Side-chain replacements in a nanobody against an Arm DNA-binding domain-containing protein

The target is an Arm DNA-binding domain-containing protein from Aeromonadaceae: MGSIRSREGKLFFDFHYQMIRCREQTLLKDTKLNRCKLEKIMGEIDGAIRLGRFIYRDYFPNSKRCAQFDQCDVATQQLIASQPESPSLISNMCHRRCKNDPLTPE

The starting nanobody, numbered sequentially along its chain: QVQLVESGGGLVQSGDSLRLSCTASGRSIKLYNLGWYRQAPGKRRELVADIDYEGGTNYADSVKGRFTISRDNTKDTVYLQMNSLKPEDTAVYYCNAEHFLQGPDYWGKGTQVTVSS

The two are predicted to dock like this:
């Protein structure tokens, strides 16, 4: 359910992960070709989130948000290494086990 | 941070083949453009071959038809198959990775390739 948006002629990702709105700026100019490429990547992110296989740092390694998701994503990485095709149960566990997630400041 | 480790370098004779590998540790290479560069003593570093995140390749004229770059994203590894090696190919070979969306790039420490006549 994420989208590719433009600001000042450059493209960025706008999506939700773990109930947190994430905006990730890219270096790419807003062109038809670049939008097509980023829409494919956004589709991969949406699918990976749905399947519980999304690793934030694999897509946005230089984002300051990586620290917010790293602990939860470590569990996902371990599951992928052991069961590369069916991670859905672990995604639910990671979400529950991440209740001390620093992205929920309340 | 990506750490790149090259392997497969060595001393070979003219006409031999050699395969270089570069493995990224701790990170998926899925969205990285990857490349091999080389530097002979006293010379500037030059591009040998690159492969983008979608699999598109590009080669220096001096190696076209002899070298093949490939990638295996499941092993986080990029390869350089070097056939029909010549003494002119003698250099330190460096792996490079640049994230498609959000630079910067990263470099390996290099692996020595020496081709004797």

Every structure and every effect on binding described here is predicted by computation, not measured.

The first mutant carries G103K in the nanobody's CDR3, where the glycine only grazes target N62. The replacement is computed to be favorable. The lysine lies against target L27, and other binder residues add contacts: E54 forms a salt bridge with target K37, L101 reaches target I41, and Q102 hydrogen-bonds to the backbone of target N62. The gain may come from the new side chain or from a small resettling of the loop. This mutant becomes the parent sequence.

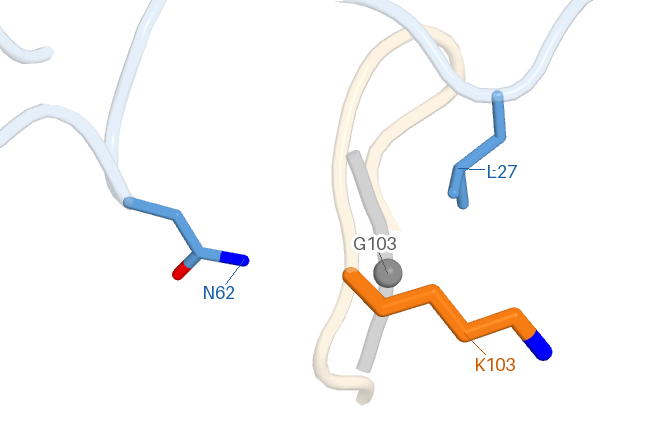
G103K beside target L27 and N62, with the old side chain in gray, the new one in orange and target residues in blue. Here and below, any dashes link polar atoms that lie close in one sampled model; the description keeps to bonds found in a majority of the models.

S28K/K103V changes a CDR1 serine that touches target D58 and the lysine resting on target L27. Computed binding goes down sharply, and the parent sequence stays. Both new side chains keep those neighbors, but the backbone hydrogen bond between binder L101 and target L27 disappears. A valine, branched close to the main chain, might distort CDR3, although its effect cannot be separated from that of S28K.

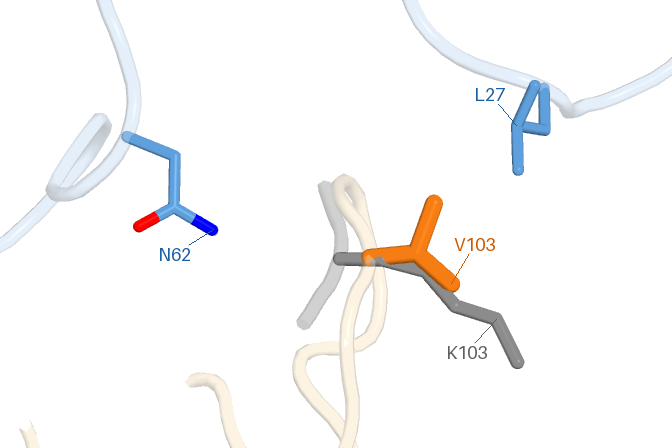
K103V with target L27 and N62.

In Y53K/L101I, the CDR2 tyrosine has only marginal contact with target K37, whereas the CDR3 leucine sits against target F13, T26 and I41 and pairs its backbone with target L27. The mutant ranks far worse. No reliable bound arrangement emerges, so there are no new contacts to inspect. Isoleucine may be the wrong shape for this largely nonpolar patch, or the lysine may be repelled by target K37.

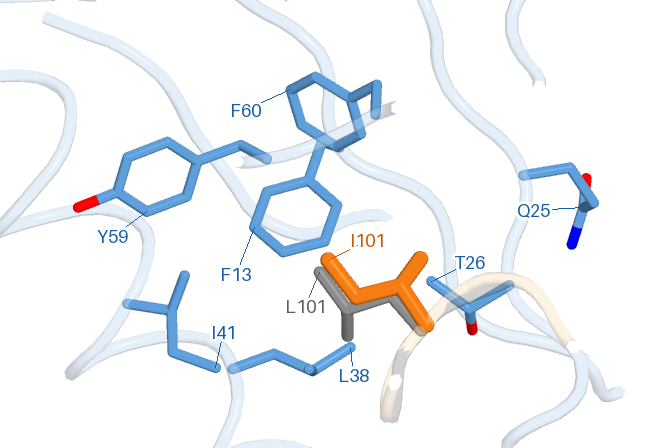
L101I among target F13, T26, L38, I41 and F60.

L101W/Q102H replaces the same leucine and the adjacent glutamine, which hydrogen-bonds to the target backbone at Q25 and N62 and leans on target F60 and N62. The result is a predicted loss. Tryptophan keeps the leucine's contacts and extends to target L28, L38 and F60, while histidine still touches target N62 but makes neither hydrogen bond. The lost polar bonds may outweigh the added nonpolar contact, or tryptophan may be too bulky.

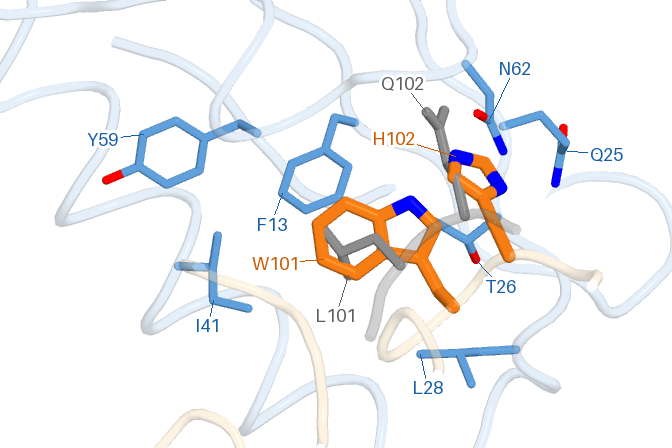
L101W/Q102H with target F13, Q25, T26, L28, I41 and N62.

Q102N/K103G shortens that glutamine and removes the lysine side chain from target L27. This pair is computed to be strongly unfavorable. The asparagine lies against target L27 without the glutamine's side-chain hydrogen bonds, and the glycine only skims target P61 and N62. Binder L101 also loses its backbone bond to the target, which suggests that the loop has slipped.

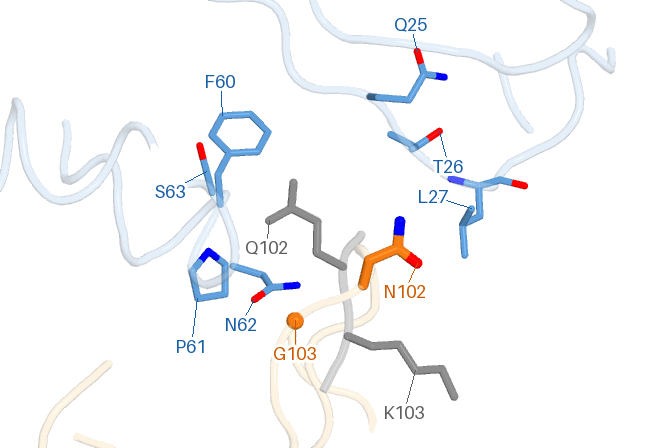
Q102N/K103G near target Q25, L27, F60, P61 and N62.

G26K/L101E/P104Q alters the leucine on target F13, T26 and I41, together with a glycine and a proline that brush target Q77 and N62, respectively. The mutant is expected to be a much weaker binder, and its position on the target is uncertain. Burying a charged glutamate among nonpolar residues is a plausible cause, but the other replacements could contribute.

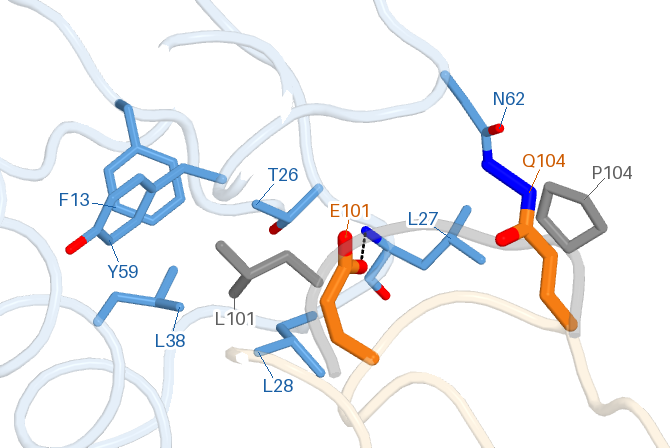
L101E/P104Q with target F13, T26, L27, L38 and N62.

G26L/H99V pairs a change at that peripheral glycine with one at a CDR3 histidine, which hydrogen-bonds to the backbone of target D58 and contacts target Y59 and P61. A large predicted loss follows, with no dependable model of the complex. Valine has neither a ring nor a side-chain hydrogen-bonding group, making H99V the likelier cause, though it is not tested alone.

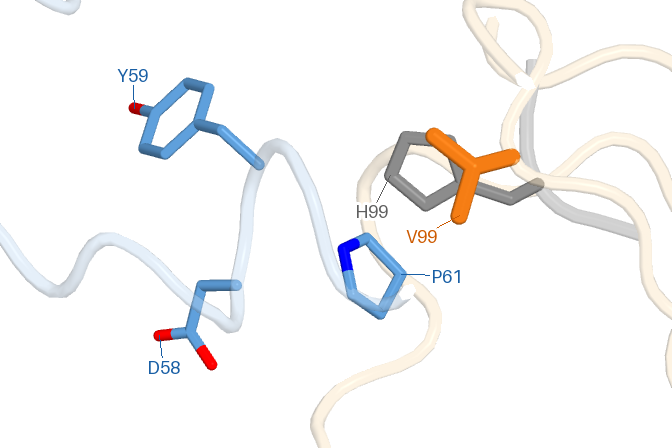
H99V beside target D58, Y59 and P61.

L101T changes only the leucine that meets target F13, T26 and I41. Computed binding falls steeply, and the nanobody can no longer be placed with confidence. Here the effect belongs to one position. Threonine is shorter and more polar than leucine and branches nearer the backbone, so it probably covers the nonpolar patch poorly.

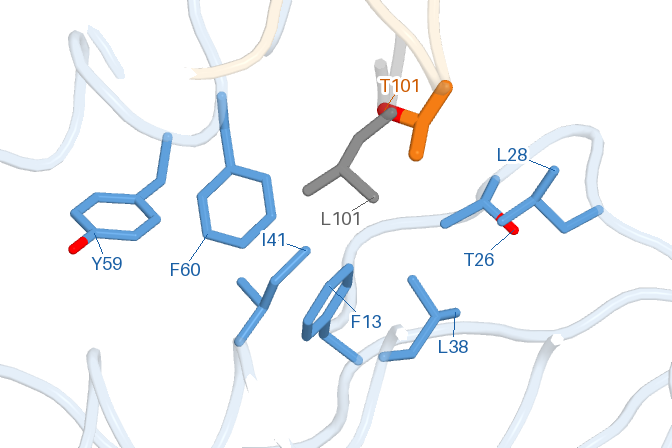
L101T among target F13, T26, L28, L38, I41 and F60.

Q102N now appears alone, at the glutamine that links the target backbone at Q25 and N62. It ranks far worse than the parent sequence. The asparagine stays against target N62 and bonds to it through its own backbone, but the side-chain hydrogen bonds and the contact with target F60 are gone, as is the backbone bond from binder L101 to target L27. Both side chains end in an amide, so reach seems to be what matters. This replacement could by itself account for the result of Q102N/K103G.

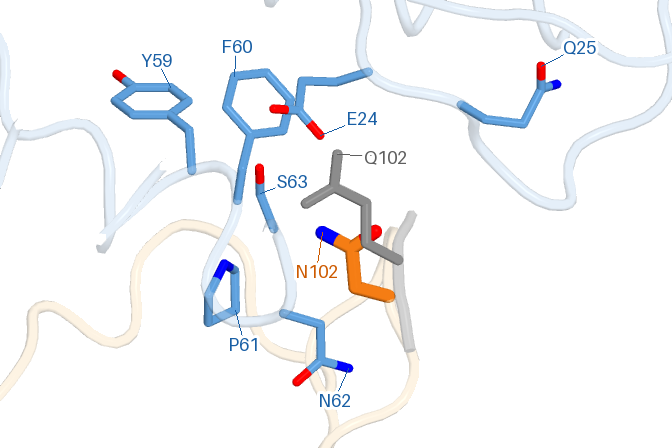
Q102N with target Q25, F60, P61 and N62.

L31W enlarges a CDR1 leucine that rests on target I41 and Y59. The replacement is computed to be highly unfavorable and yields no trustworthy bound structure. Tryptophan is also hydrophobic, so the likely difficulty is fitting its broad, rigid ring system into a space that suits leucine.

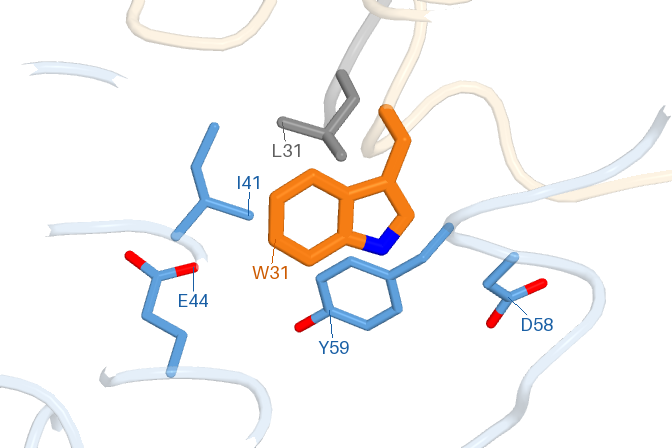
L31W near target I41, E44, D58 and Y59.

L31F/Y53F puts a smaller ring at that leucine's site and removes the hydroxyl from the tyrosine near target K37. Computed binding again drops a long way, and the binding geometry is unresolved. Y53F may play a part, but both results at binder position 31 fit the idea that this site accommodates an aromatic ring poorly.

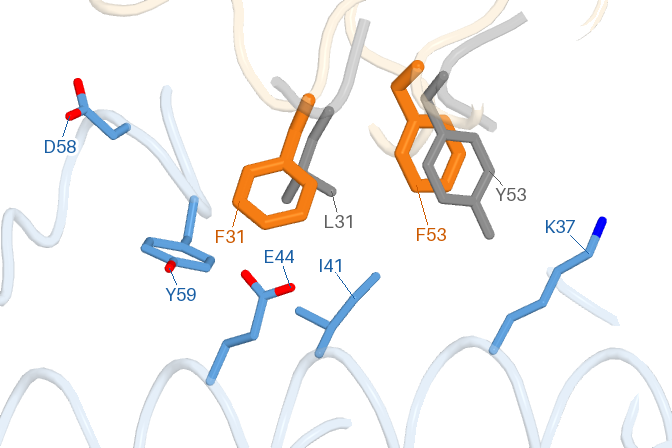
L31F/Y53F with target K37, I41, E44 and Y59.

L101M offers a flexible, unbranched side chain in place of the leucine on target F13, T26 and I41. The predicted loss is large. Methionine keeps target F13 and T26 and the backbone bond, and trades target I41 for L38 and F60. Elsewhere, binder L31 leaves target I41, E54 loses its salt bridge to target K37, and H99 loses its bond to target D58. The local contacts do not explain so large a drop; flexibility or these wider shifts may be responsible.

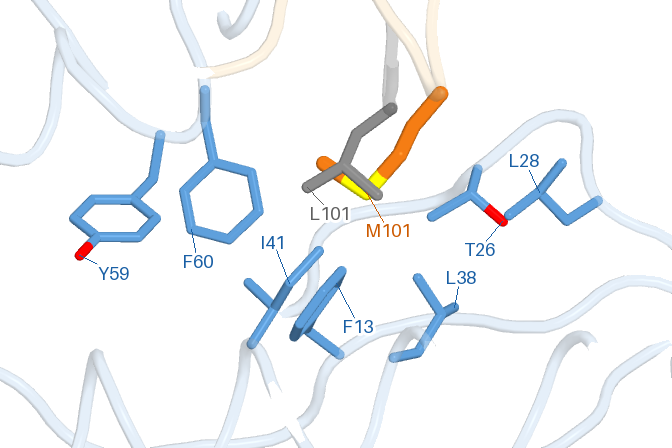
L101M among target F13, T26, L38, I41 and F60.

K30S/E54I removes charges from CDR1 and CDR2, where the lysine forms a salt bridge with target E44 and the glutamate forms one with target K37. This mutant is expected to bind far more weakly, and no convincing complex is predicted. Charge pairing may help orient the nanobody, but the share of each replacement is unknown. The parent sequence still carries only G103K.

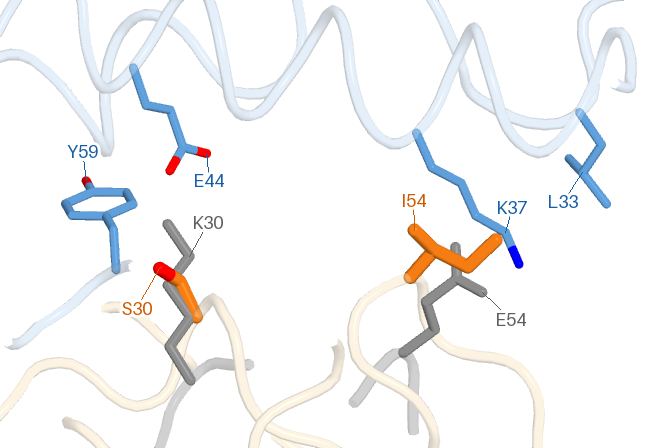
K30S/E54I with target L33, K37, E44 and Y59.

L101F/P104L changes the leucine on target F13, T26 and I41 along with the proline that lightly meets target N62. Computed binding goes up. Phenylalanine preserves the leucine's contacts and backbone bond while adding target L28, L38 and F60, and the new leucine settles against target P61 and N62. Binder H99 and Q102 give up their bonds to target D58 and Q25, but Q102 keeps its bond to target N62. A flat ring of moderate size may fill the patch well, and L104 may add useful nonpolar contact, though neither is isolated. Both replacements enter the parent sequence.

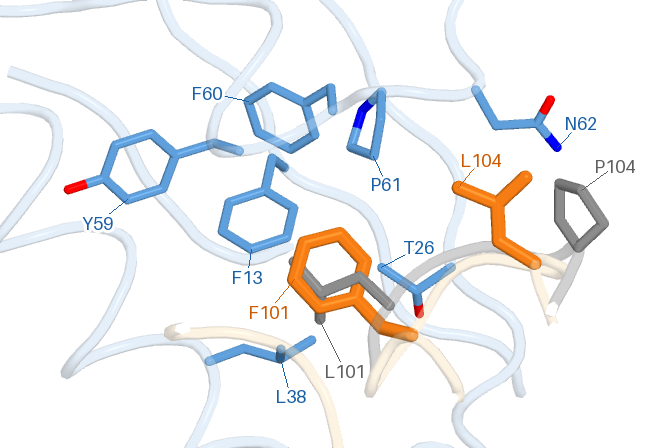
L101F/P104L with target F13, T26, L38, F60, P61 and N62.

K30S/F101L/Q102N changes the lysine, now hydrogen-bonded to target Y59, the phenylalanine spread over the nonpolar patch, and the glutamine on target F60 and N62. The combination ranks far worse and is not kept. Serine finds no lasting contact, leucine fails to reach target L28, L38 and I41, and asparagine bonds to target N62 but leaves F60. All three side chains are smaller, so lost coverage is a reasonable explanation, consistent with the earlier result for Q102N alone.

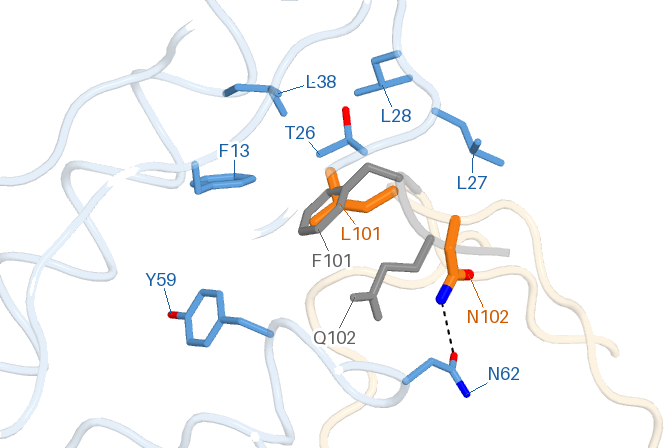
F101L/Q102N near target F13, T26, L28, L38 and N62.

L34E introduces a charge at a CDR1 position that has no consistent contact with the target. Computed binding is essentially unchanged. The glutamate does not engage the target either, which probably explains why such a marked chemical change has so little effect. The parent sequence keeps its leucine.

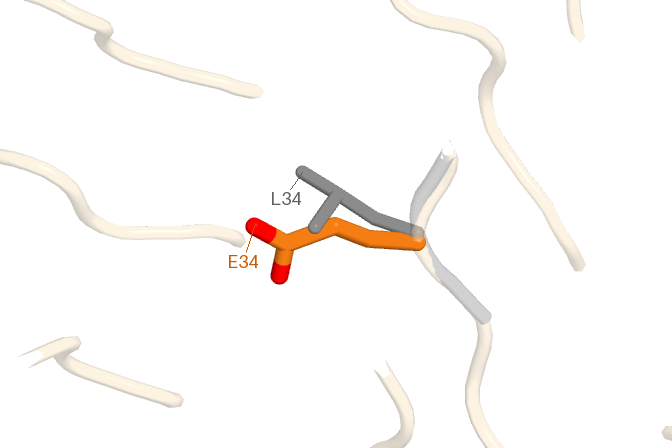
L34E, with no target residue close enough to be drawn.

I29L/K30L/K103G changes an isoleucine with no stable target contact, the lysine bonded to target Y59, and the CDR3 lysine, which by now only grazes target L27 and N62. The outcome is a predicted gain. Binder L30 lies against target D58 and Y59, L29 remains unengaged, and G103 is as marginal as the lysine it replaces. Binder Y32 gains contact with target P61, while F101 loses target I41. Nonpolar contact at position 30 may make up for the lost hydrogen bond, though no single replacement can be credited. The earlier benefit of K103 may have depended on the surrounding loop. All three replacements are carried forward.

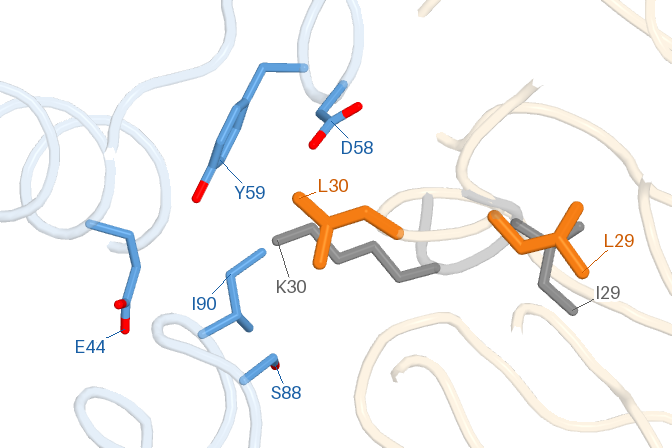
I29L/K30L with target E44, D58, Y59, S88 and I90.

This mutant is the best design overall. It ranks far better than the starting nanobody, and its interface is predicted with confidence. With position 103 back to glycine, it differs from the start by I29L/K30L/L101F/P104L.

Its sequence is: QVQLVESGGGLVQSGDSLRLSCTASGRSLLLYNLGWYRQAPGKRRELVADIDYEGGTNYADSVKGRFTISRDNTKDTVYLQMNSLKPEDTAVYYCNAEHFFQGLDYWGKGTQVTVSS

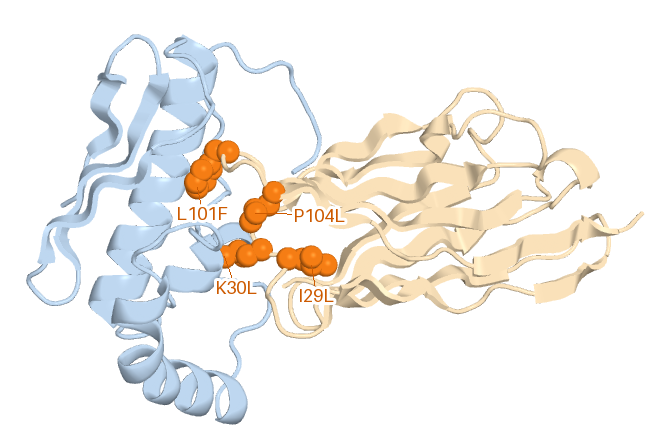
The whole final complex, with the target in pale blue, the binder in pale orange and the side chains that differ from the start as orange spheres.

The predictions favor a CDR3 that covers the target's nonpolar surface while pairing with its backbone. Binder F100 contacts target L28, K37, L38 and I41, and binder F101 covers target F13, T26, L28, L38 and F60 while bonding to the backbone of target L27. On either side, the favored residues are polar ones able to reach the target backbone: histidine at 99 for target Y59 and glutamine at 102 for target N62. Leucine at 104, introduced together with F101, adds contact with target P61 and N62, and position 103 can then be glycine.

Outside CDR3, the predictions favor leucines at binder positions 30 and 31 around target Y59, with L31 also meeting target I41. The best design retains Y53 against target I41 and E54 paired with target K40. The replacements to avoid on direct evidence are threonine or methionine at binder position 101, asparagine at 102 and tryptophan at 31. Isoleucine, glutamate or tryptophan at 101, histidine at 102, phenylalanine at 31, valine at 99 and isoleucine at 54 also call for caution, although their predicted losses come only in combination with other replacements.